# Substitutions in a minibinder against a Paenibacillus sulfurtransferase

The target was a rhodanese-related sulfurtransferase from Paenibacillus, possibly a single domain of it.

Target sequence: MFTSVLIGLLVAVRQLWPLSNLQYVSGQEFKKLQIEFLDYKVVDIRDSSQFSSEPTNGTINISLGRLPYVWQKHITPGEHIFILSQGKFKTKKAARILLKRGFRNLYVIKS

The site was mostly helical. One side offered Leu64, Gly65, Pro68, Tyr69 and Val70, alongside Arg66 and the loop residues Asp47 and Ser63. The other was strongly basic, with Lys93, Arg96, Lys100 and Arg101 around Ile97.

Starting design, a 68-residue minibinder with three helices: SEEEELEEAGFEEKMKLKDEIIPIAYDDPELMEEALRLSDEAMRKAKNEREEAEATKAILEIVKEKAQ

Computed backbone of the complex, before any changes:
């Protein structure tokens, strides 16, 4: 019951608040959402060296510098894209890049 | 503020330049990989969006030269 209500609320906020281009979700909220979404991807924007030394399971590693060039090989604007937070500025920069490319279902996973 | 406007203009210029780079390097995997490597370096070194845009402009020139 709470899971369905939470997803319904997040969808409604996105529809009513199109200016809001990022939805911040906790790791716990993400776990609930991943059960409900069939077409989602999780993007880790760390450099490949950082990702290799401390990998995150179930994610796609695309560094912030490569993201504007290579996103099409990994993600599609119709999907739900979760960005692993790397601090306020880097995470917002990744979101702006994806919004410029037509993504409208963007989420940030908080710690 | 004026600094926020300069940052926004830098971001927009950077993105336009990257849109110019992509079609030049699209069919050349070695050239695309070099552009990507230079972009990672620029991201590490630049202090703001304007510096990223300048670095991206330099990448565009390199890509144009090598594509001929």
């Amino acid at each position: 019951m709470f899971t369905s209500v939470l997803i319904g609320l997040l969808v409604a906020v996105r529809q009513l608040w199109p200016l809001s281009n990022l939805q911040y979700v906790s790791g716990q909220e993400f776990k609930k959402l991943q059960i409900e979404f069939l077409d989602y991807k999780v993007v880790d924007i760390r450099d490949s060296s950082q990702f290799s030394s401390e990998p995150t399971n179930g994610t796609i590693n695309i560094s912030l510098g490569r993201l504007p060039y290579v996103w099409q090989k990994h993600i599609t604007p119709g999907e739900h894209i979760f960005i692993l937070s790397q601090g306020k500025f880097k995470t917002k920069k990744a979101a702006r890049i994806l919004l410029k490319r037509g993504f409208r279902n963007l989420y940030v996973i908080k710690s | 503020s004026e600094e926020e406007e300069l940052e926004e203009a830098g971001f927009e210029e950077k993105m336009k330049l990257k849109d110019e780079i992509i079609p030049i390097a699209y069919d050349d995997p070695e050239l695309m990989e070099e552009a990507l490597r230079l972009s990672d370096e620029a991201m590490r070194k630049a202090k703001n969006e304007r510096e990223e845009a300048e670095a991206t402009k330099a990448i565009l020139e390199i890509v144009k030269e090598k594509a001929q």

All structures and binding outcomes here were computed, not measured. Each round was compared with the baseline, the best design up to that point.

## Round 1: M15D + L36M + D40Y

Predicted affinity fell sharply, and no reliable pose emerged. The binder's Met15, in helix 1, had rested on target Ile97 and Lys100. In helix 2, Leu36 had covered Arg66, Tyr69 and Val70, while Asp40 paired with Arg66. Losing nonpolar contact or that salt bridge may have been responsible.

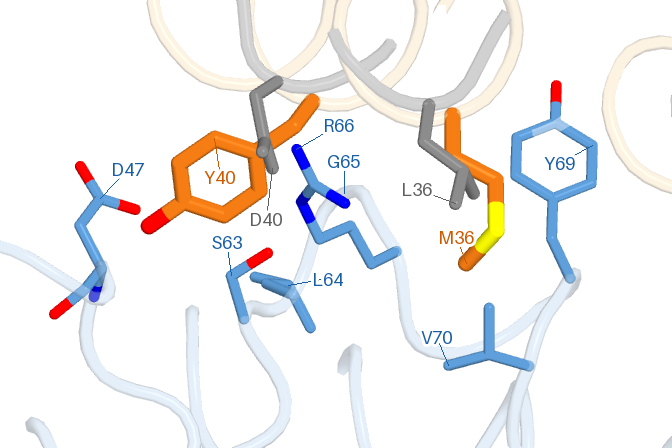
D40Y and L36M overlaid on the earlier pose near target Arg66 and Tyr69, with old side chains gray, new ones orange and target residues blue. Only one of the repeated predictions is pictured each time, with dashes for its possible hydrogen bonds; the text follows the consensus of the predictions, so the two can differ.

## Round 2: F11L + E33R + E52T

This set was expected to reduce affinity greatly, and the binder could not be placed with confidence. It shrank Phe11, which had lain against target Arg96 and Ile97, and removed the acids that paired with target Arg66 and Lys93. The new Arg33 might also have repelled Arg66.

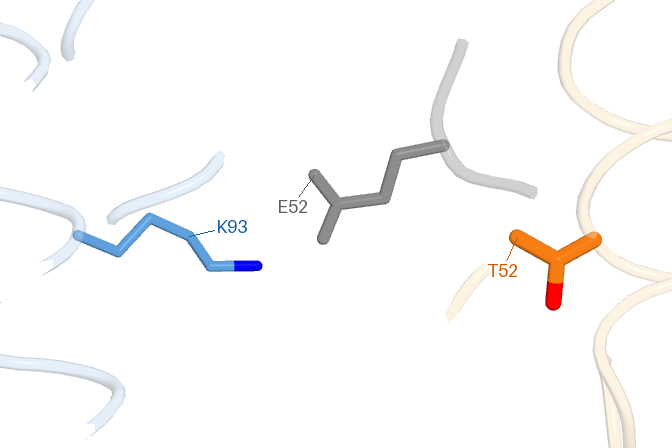
E52T overlaid on the earlier pose beside target Lys93.

## Round 3: M15W + D19E + L36W

The result was a large predicted loss, without a trustworthy pose. Tryptophan may have been too bulky for binder position 15 or 36, both already in contact with the target. Glu19 kept the charge Asp19 had offered target Arg101, but on a longer side chain.

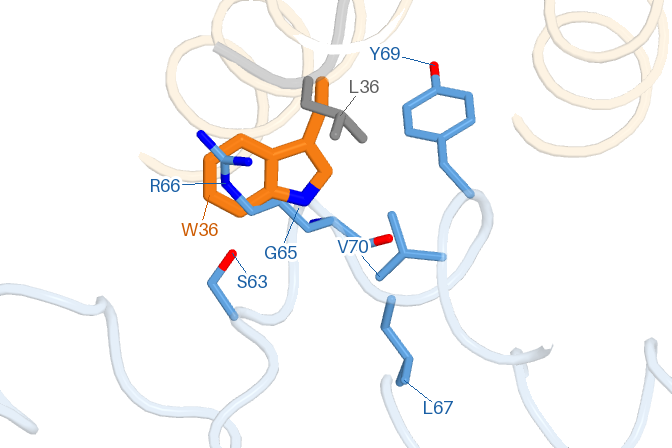
L36W overlaid on the earlier pose near target Arg66, Tyr69 and Val70.

## Round 4: K14S + M43F + E52K

Predicted affinity fell. Ser14 removed a positive charge near target Lys93, but Lys52, in helix 3, gave up a salt bridge to that same residue. Phe43 kept contact with target Leu64 and Gly65, exchanging Lys93 for Lys90. The binder's Glu33 and Asp40 also lost links to Arg66 and Ser63, respectively. These polar losses may have outweighed the new contacts elsewhere. The starting design remained the baseline.

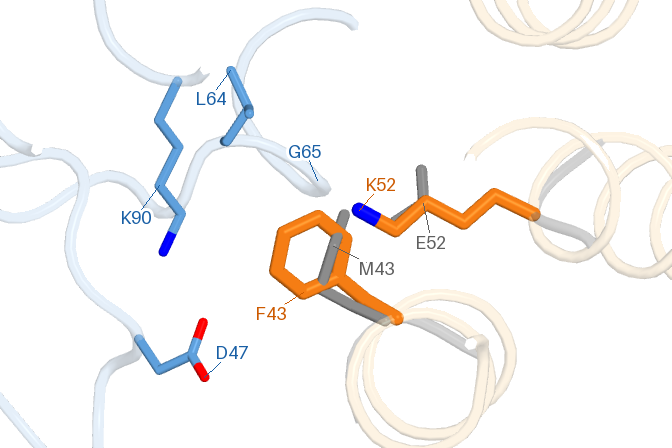
M43F and E52K with target Asp47, Leu64, Gly65 and Lys90, the old binder overlaid on the new pose.

## Round 5: M15L + S39N + M43W

Predicted affinity rose, and the pose shifted. In helix 2, Trp43 spread across target Asp47, Ser63, Leu64 and Gly65, while Asn39 preserved serine's hydrogen bond to the Gly65 backbone and its contact with Tyr69. Leu15 kept Ile97 but left Lys100. The binder's Glu12 switched from Lys100 to Arg96, and Glu33 lost Arg66. The broad indole plausibly suited the surface around glycine, though its effect was not isolated. This became the baseline.

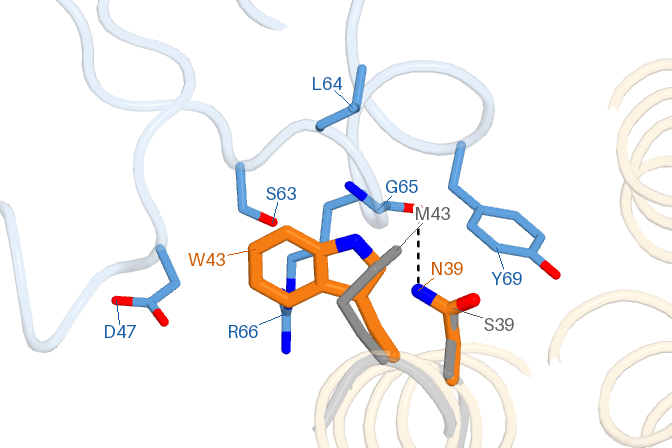
M43W and S39N near target Asp47, Ser63, Leu64, Gly65 and Tyr69, the old binder overlaid on the new pose.

## Round 6: E8K + F11Y + L36I

These substitutions were expected to hurt badly and gave no dependable pose. Lys8 reversed a charge that had paired with target Arg96. Tyr11 added a hydroxyl to the ring lying on Lys93 and Arg96, and Ile36 moved a branch in the side chain covering Tyr69. Any of them could have contributed.

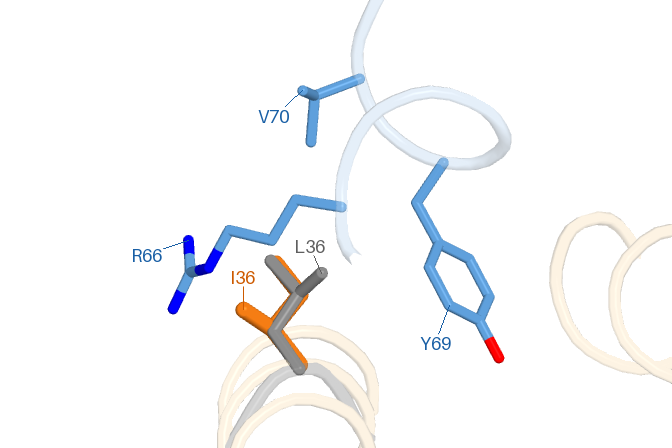
L36I overlaid on the earlier pose beside target Arg66, Tyr69 and Val70.

## Round 7: K18L + E49N

The pair brought a predicted loss. Leu18, in helix 1, still touched target Pro68 and Tyr69 but could not make lysine's hydrogen bond to the Gly65 backbone. Asn49, in helix 3, replaced a salt bridge to Lys93 with a hydrogen bond, probably a weaker attraction. The binder's Leu15 and Ile21 also lost contact with Ile97 and Tyr69, respectively.

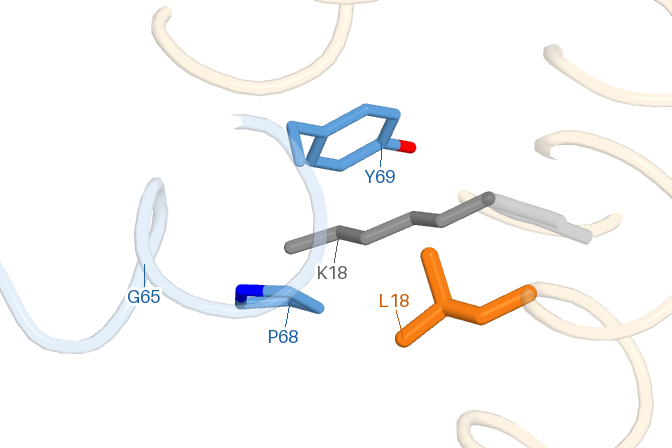
K18L beside target Gly65, Pro68 and Tyr69.

## Round 8: E12Q + D19Q + I21M

Predicted affinity dropped steeply, leaving the pose uncertain. The glutamines neutralized helix 1 acids that had paired with target Arg96 and Arg101, a likely cost against so basic a surface. Met21 also altered a side chain touching target Tyr69.

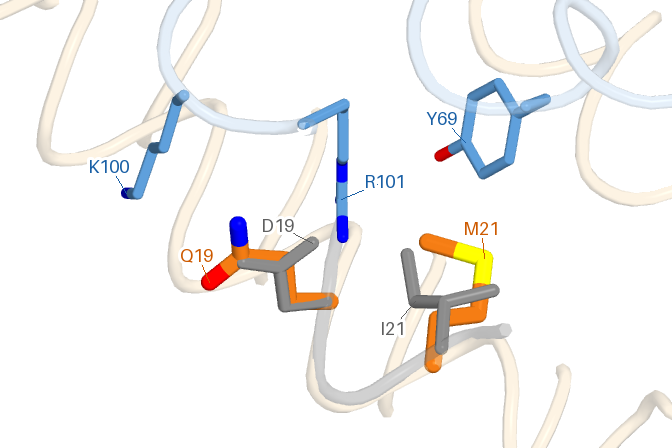
D19Q and I21M overlaid on the earlier pose near target Tyr69, Lys100 and Arg101.

## Round 9: E8K + L15I + E49R

A large predicted loss followed, with no convincing pose. Positive side chains replaced the binder's acidic partners for target Arg96 and Lys93, probably turning attraction into repulsion. Ile15 also reshaped the contact with target Ile97.

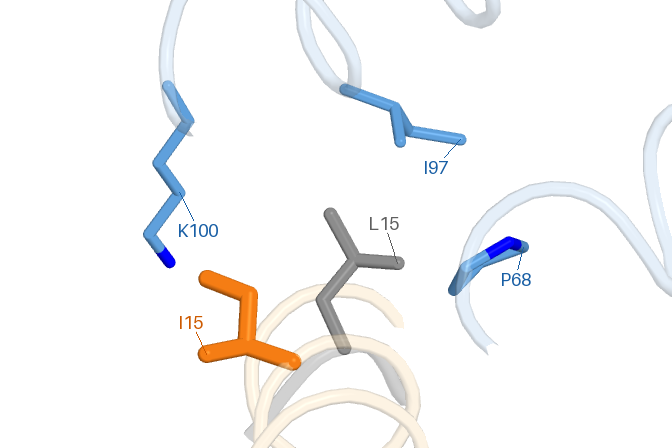
L15I overlaid on the earlier pose near target Pro68, Ile97 and Lys100.

## Round 10: K18L + A58K

This pair was expected to enhance affinity. Leu18 again kept target Pro68 and Tyr69, a reasonable setting for a nonpolar side chain, and gave up the Gly65 hydrogen bond. Position 58, in helix 3, made no lasting target contact before or after. The binder's Leu15 moved from Ile97 to Lys100, Tyr26 reached Gln72, and Ile21 left Tyr69.

Since K18L appeared in both this round and round 7, the difference lay in keeping Glu49, adding Lys58, or both. This design became the baseline.

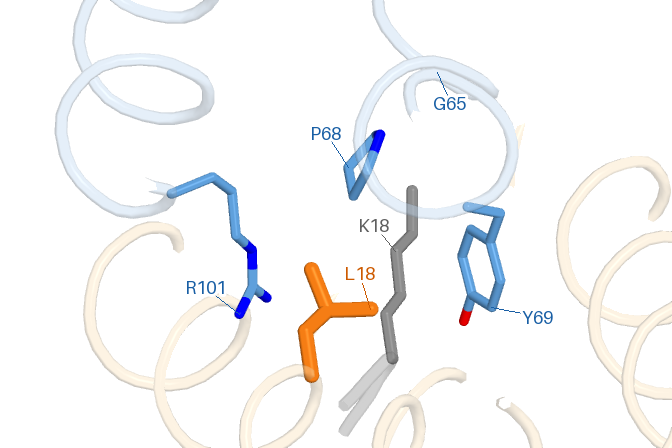
K18L with target Gly65, Pro68, Tyr69 and Arg101.

## Round 11: L15F + Y26V + E49F

Predicted affinity fell heavily, and no pose was credible. Phe49 could not form a salt bridge with target Lys93, Phe15 added bulk near Lys100, and Val26 was perhaps too short to reach Gln72.

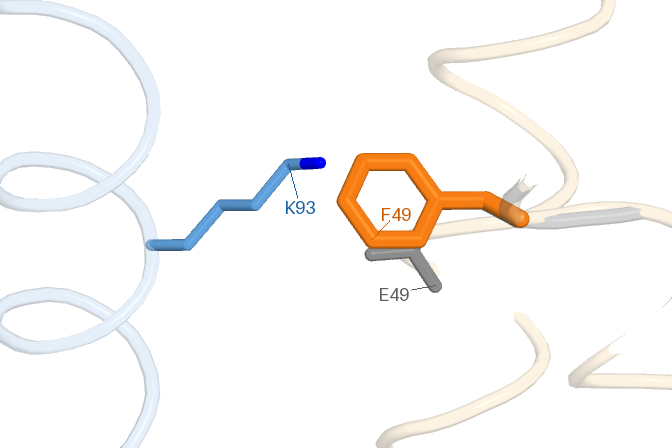
E49F overlaid on the earlier pose beside target Lys93.

## Round 12: F11L + E12S + D40H

The combination was expected to hurt greatly, and its placement was unresolved. It removed the binder's aromatic contact with target Lys93, Arg96 and Ile97, along with acids paired to Arg96 and Arg66. As in round 2, shrinking Phe11 could not be separated from losing negative charge.

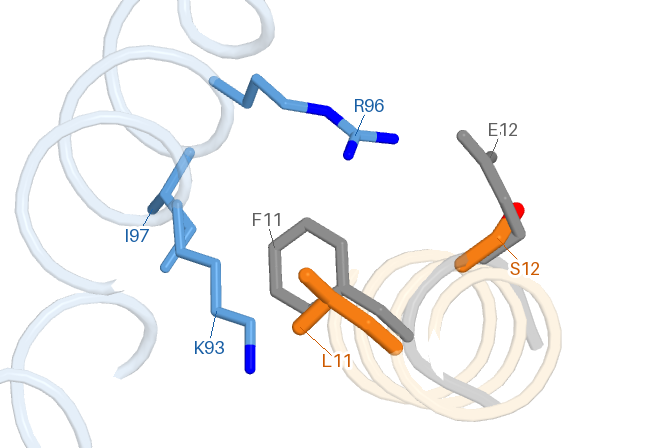
F11L and E12S overlaid on the earlier pose near target Lys93, Arg96 and Ile97.

## Round 13: E12R + I22V

Here predicted affinity fell. Arg12 lost the salt bridge to target Arg96 and found no stable partner. The shorter Val22 only grazed Pro68, Tyr69 and Gln72, whereas isoleucine had sat against Tyr69. The binder's Lys14 also came close to target Lys93, a potentially repulsive pairing.

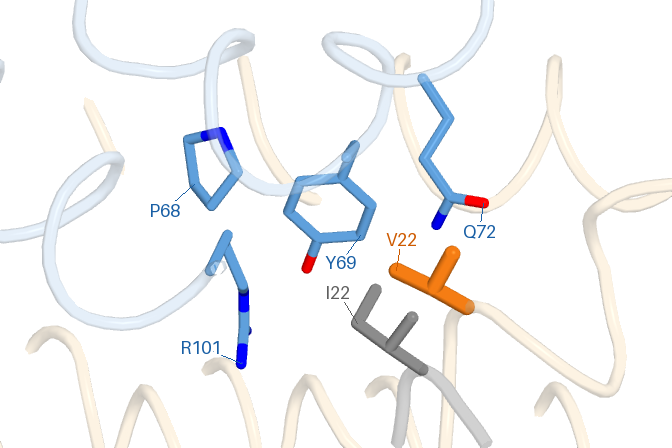
I22V near target Pro68, Tyr69, Gln72 and Arg101.

## Round 14: F11W + I22V + L36Y

The outcome was a large predicted loss with no reliable pose. Val22 shortened a binder contact with target Tyr69, while Trp11 and Tyr36 enlarged side chains already lying against the target. Crowding was one possible explanation.

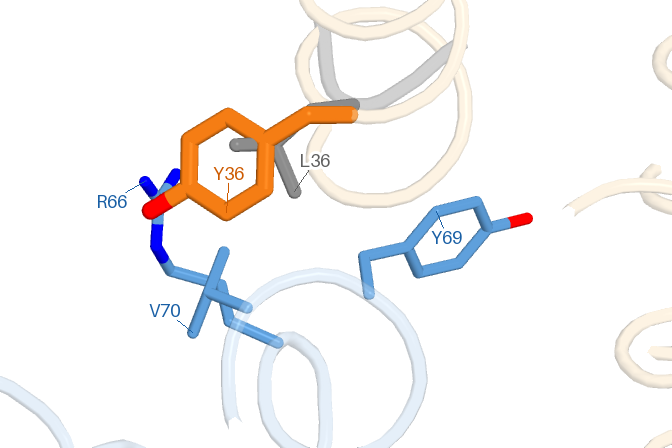
L36Y overlaid on the earlier pose beside target Arg66, Tyr69 and Val70.

## Round 15: D19E + E49Q + I59K

These changes were expected to reduce affinity sharply, and the pose was again uncertain. Glu19 lengthened the acid bridging target Lys100 and Arg101, and Gln49 neutralized the partner of Lys93. Lys59 put a charge in helix 3 where isoleucine had only brushed target Tyr69, perhaps disturbing the binder's own packing.

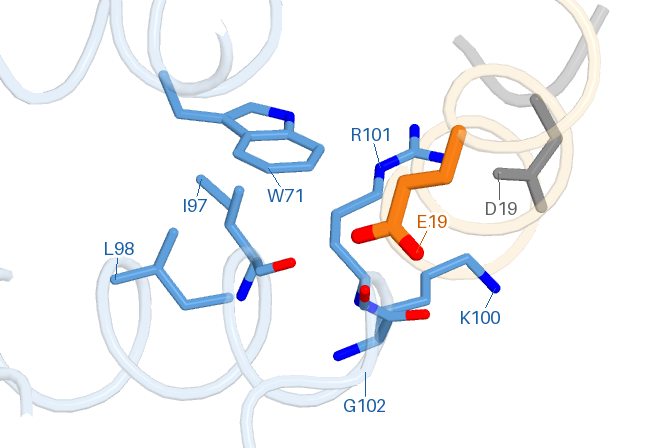
D19E overlaid on the earlier pose near target Ile97, Lys100 and Arg101.

## Round 16: K14S + K16E + R50E

The set gave a predicted gain. None of the replaced residues, in helices 1 and 3, had held a persistent target contact, and afterwards only Glu16 lightly touched Lys100. A more negative binder plausibly suited the basic site.

Elsewhere, the binder's Glu4 paired with Lys88, Ile22 reached Pro68, and Asp40 traded its Arg66 salt bridge for a hydrogen bond to Ser63. Glu8 lost its bridge to Arg96, and Tyr26 left Gln72. This became the baseline.

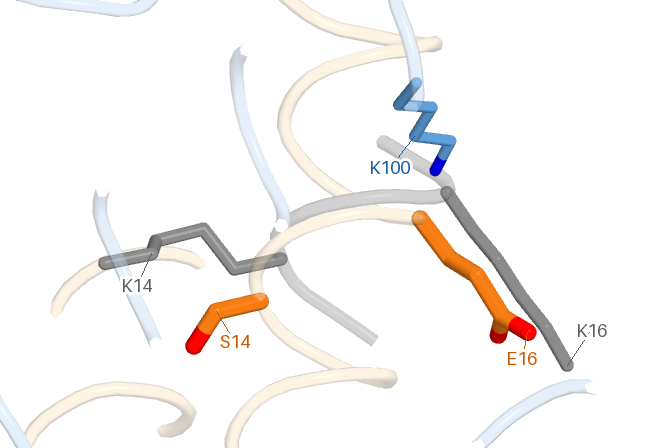
K16E and K14S with target Lys100.

## Round 17: E8Y + A9T + N39H

Predicted affinity fell. Tyr8 settled against target Gln15 and Arg96, which glutamate had only skimmed, and Thr9, like alanine, made no steady contact. His39 hydrogen-bonded to Tyr69 instead of the Gly65 backbone, and the binder's Ile21 regained Tyr69. Losing the backbone bond or a negative charge may have outweighed the added packing.

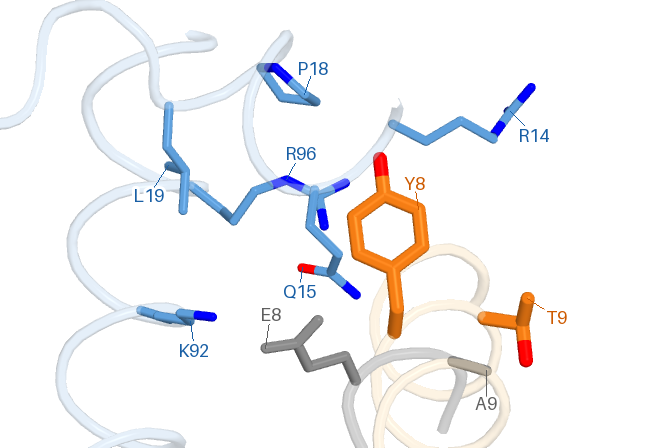
E8Y and A9T near target Gln15, Lys92 and Arg96.

## The final design

The round 16 design was the best overall, with far higher predicted affinity than the start and a confidently modelled interface. It carried K14S + M15L + K16E + K18L + S39N + M43W + R50E + A58K.

Final sequence: SEEEELEEAGFEESLELLDEIIPIAYDDPELMEEALRLNDEAWRKAKNEEEEAEATKKILEIVKEKAQ

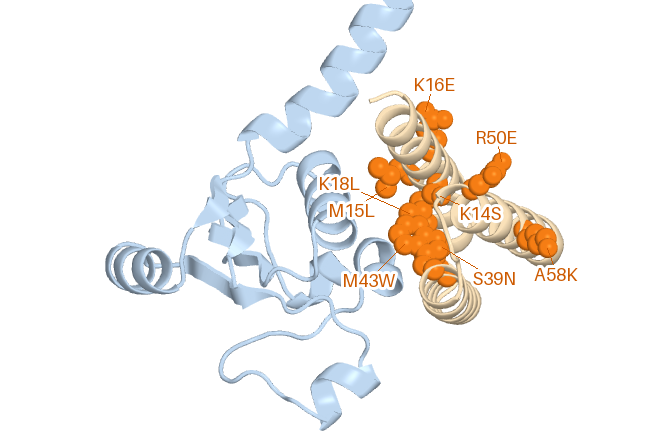
The final complex, with the target pale blue, the binder pale orange and side chains that differ from the start as orange spheres.

## What this target wants from a binder

The predictions favored nonpolar side chains around target Tyr69, supplied by the binder's Leu18, Ile22, Met32, Ala35 and Leu36. Beside them, the best design had a hydrogen-bonding Asn39 at the Gly65 backbone, a broad Trp43 over Leu64 and Gly65, and Asp40 at Ser63. Phe11 and Leu15 covered the stretch from target Lys93 to Lys100.

The predictions also favored acids facing the basic surface: binder Glu4 for Lys88, Glu12 for Arg96, Asp19 for Lys100 and Arg101, and Glu49 and Glu52 for Lys93. Extra negative charge nearby appeared helpful too.

They argued against neutralizing or reversing the acids at binder positions 12, 19, 49 and 52, replacing Phe11 or Leu36, shortening Ile22, or placing an aromatic ring at position 15. Because every round combined substitutions, these preferences were inferred from patterns, and no single residue's effect was established.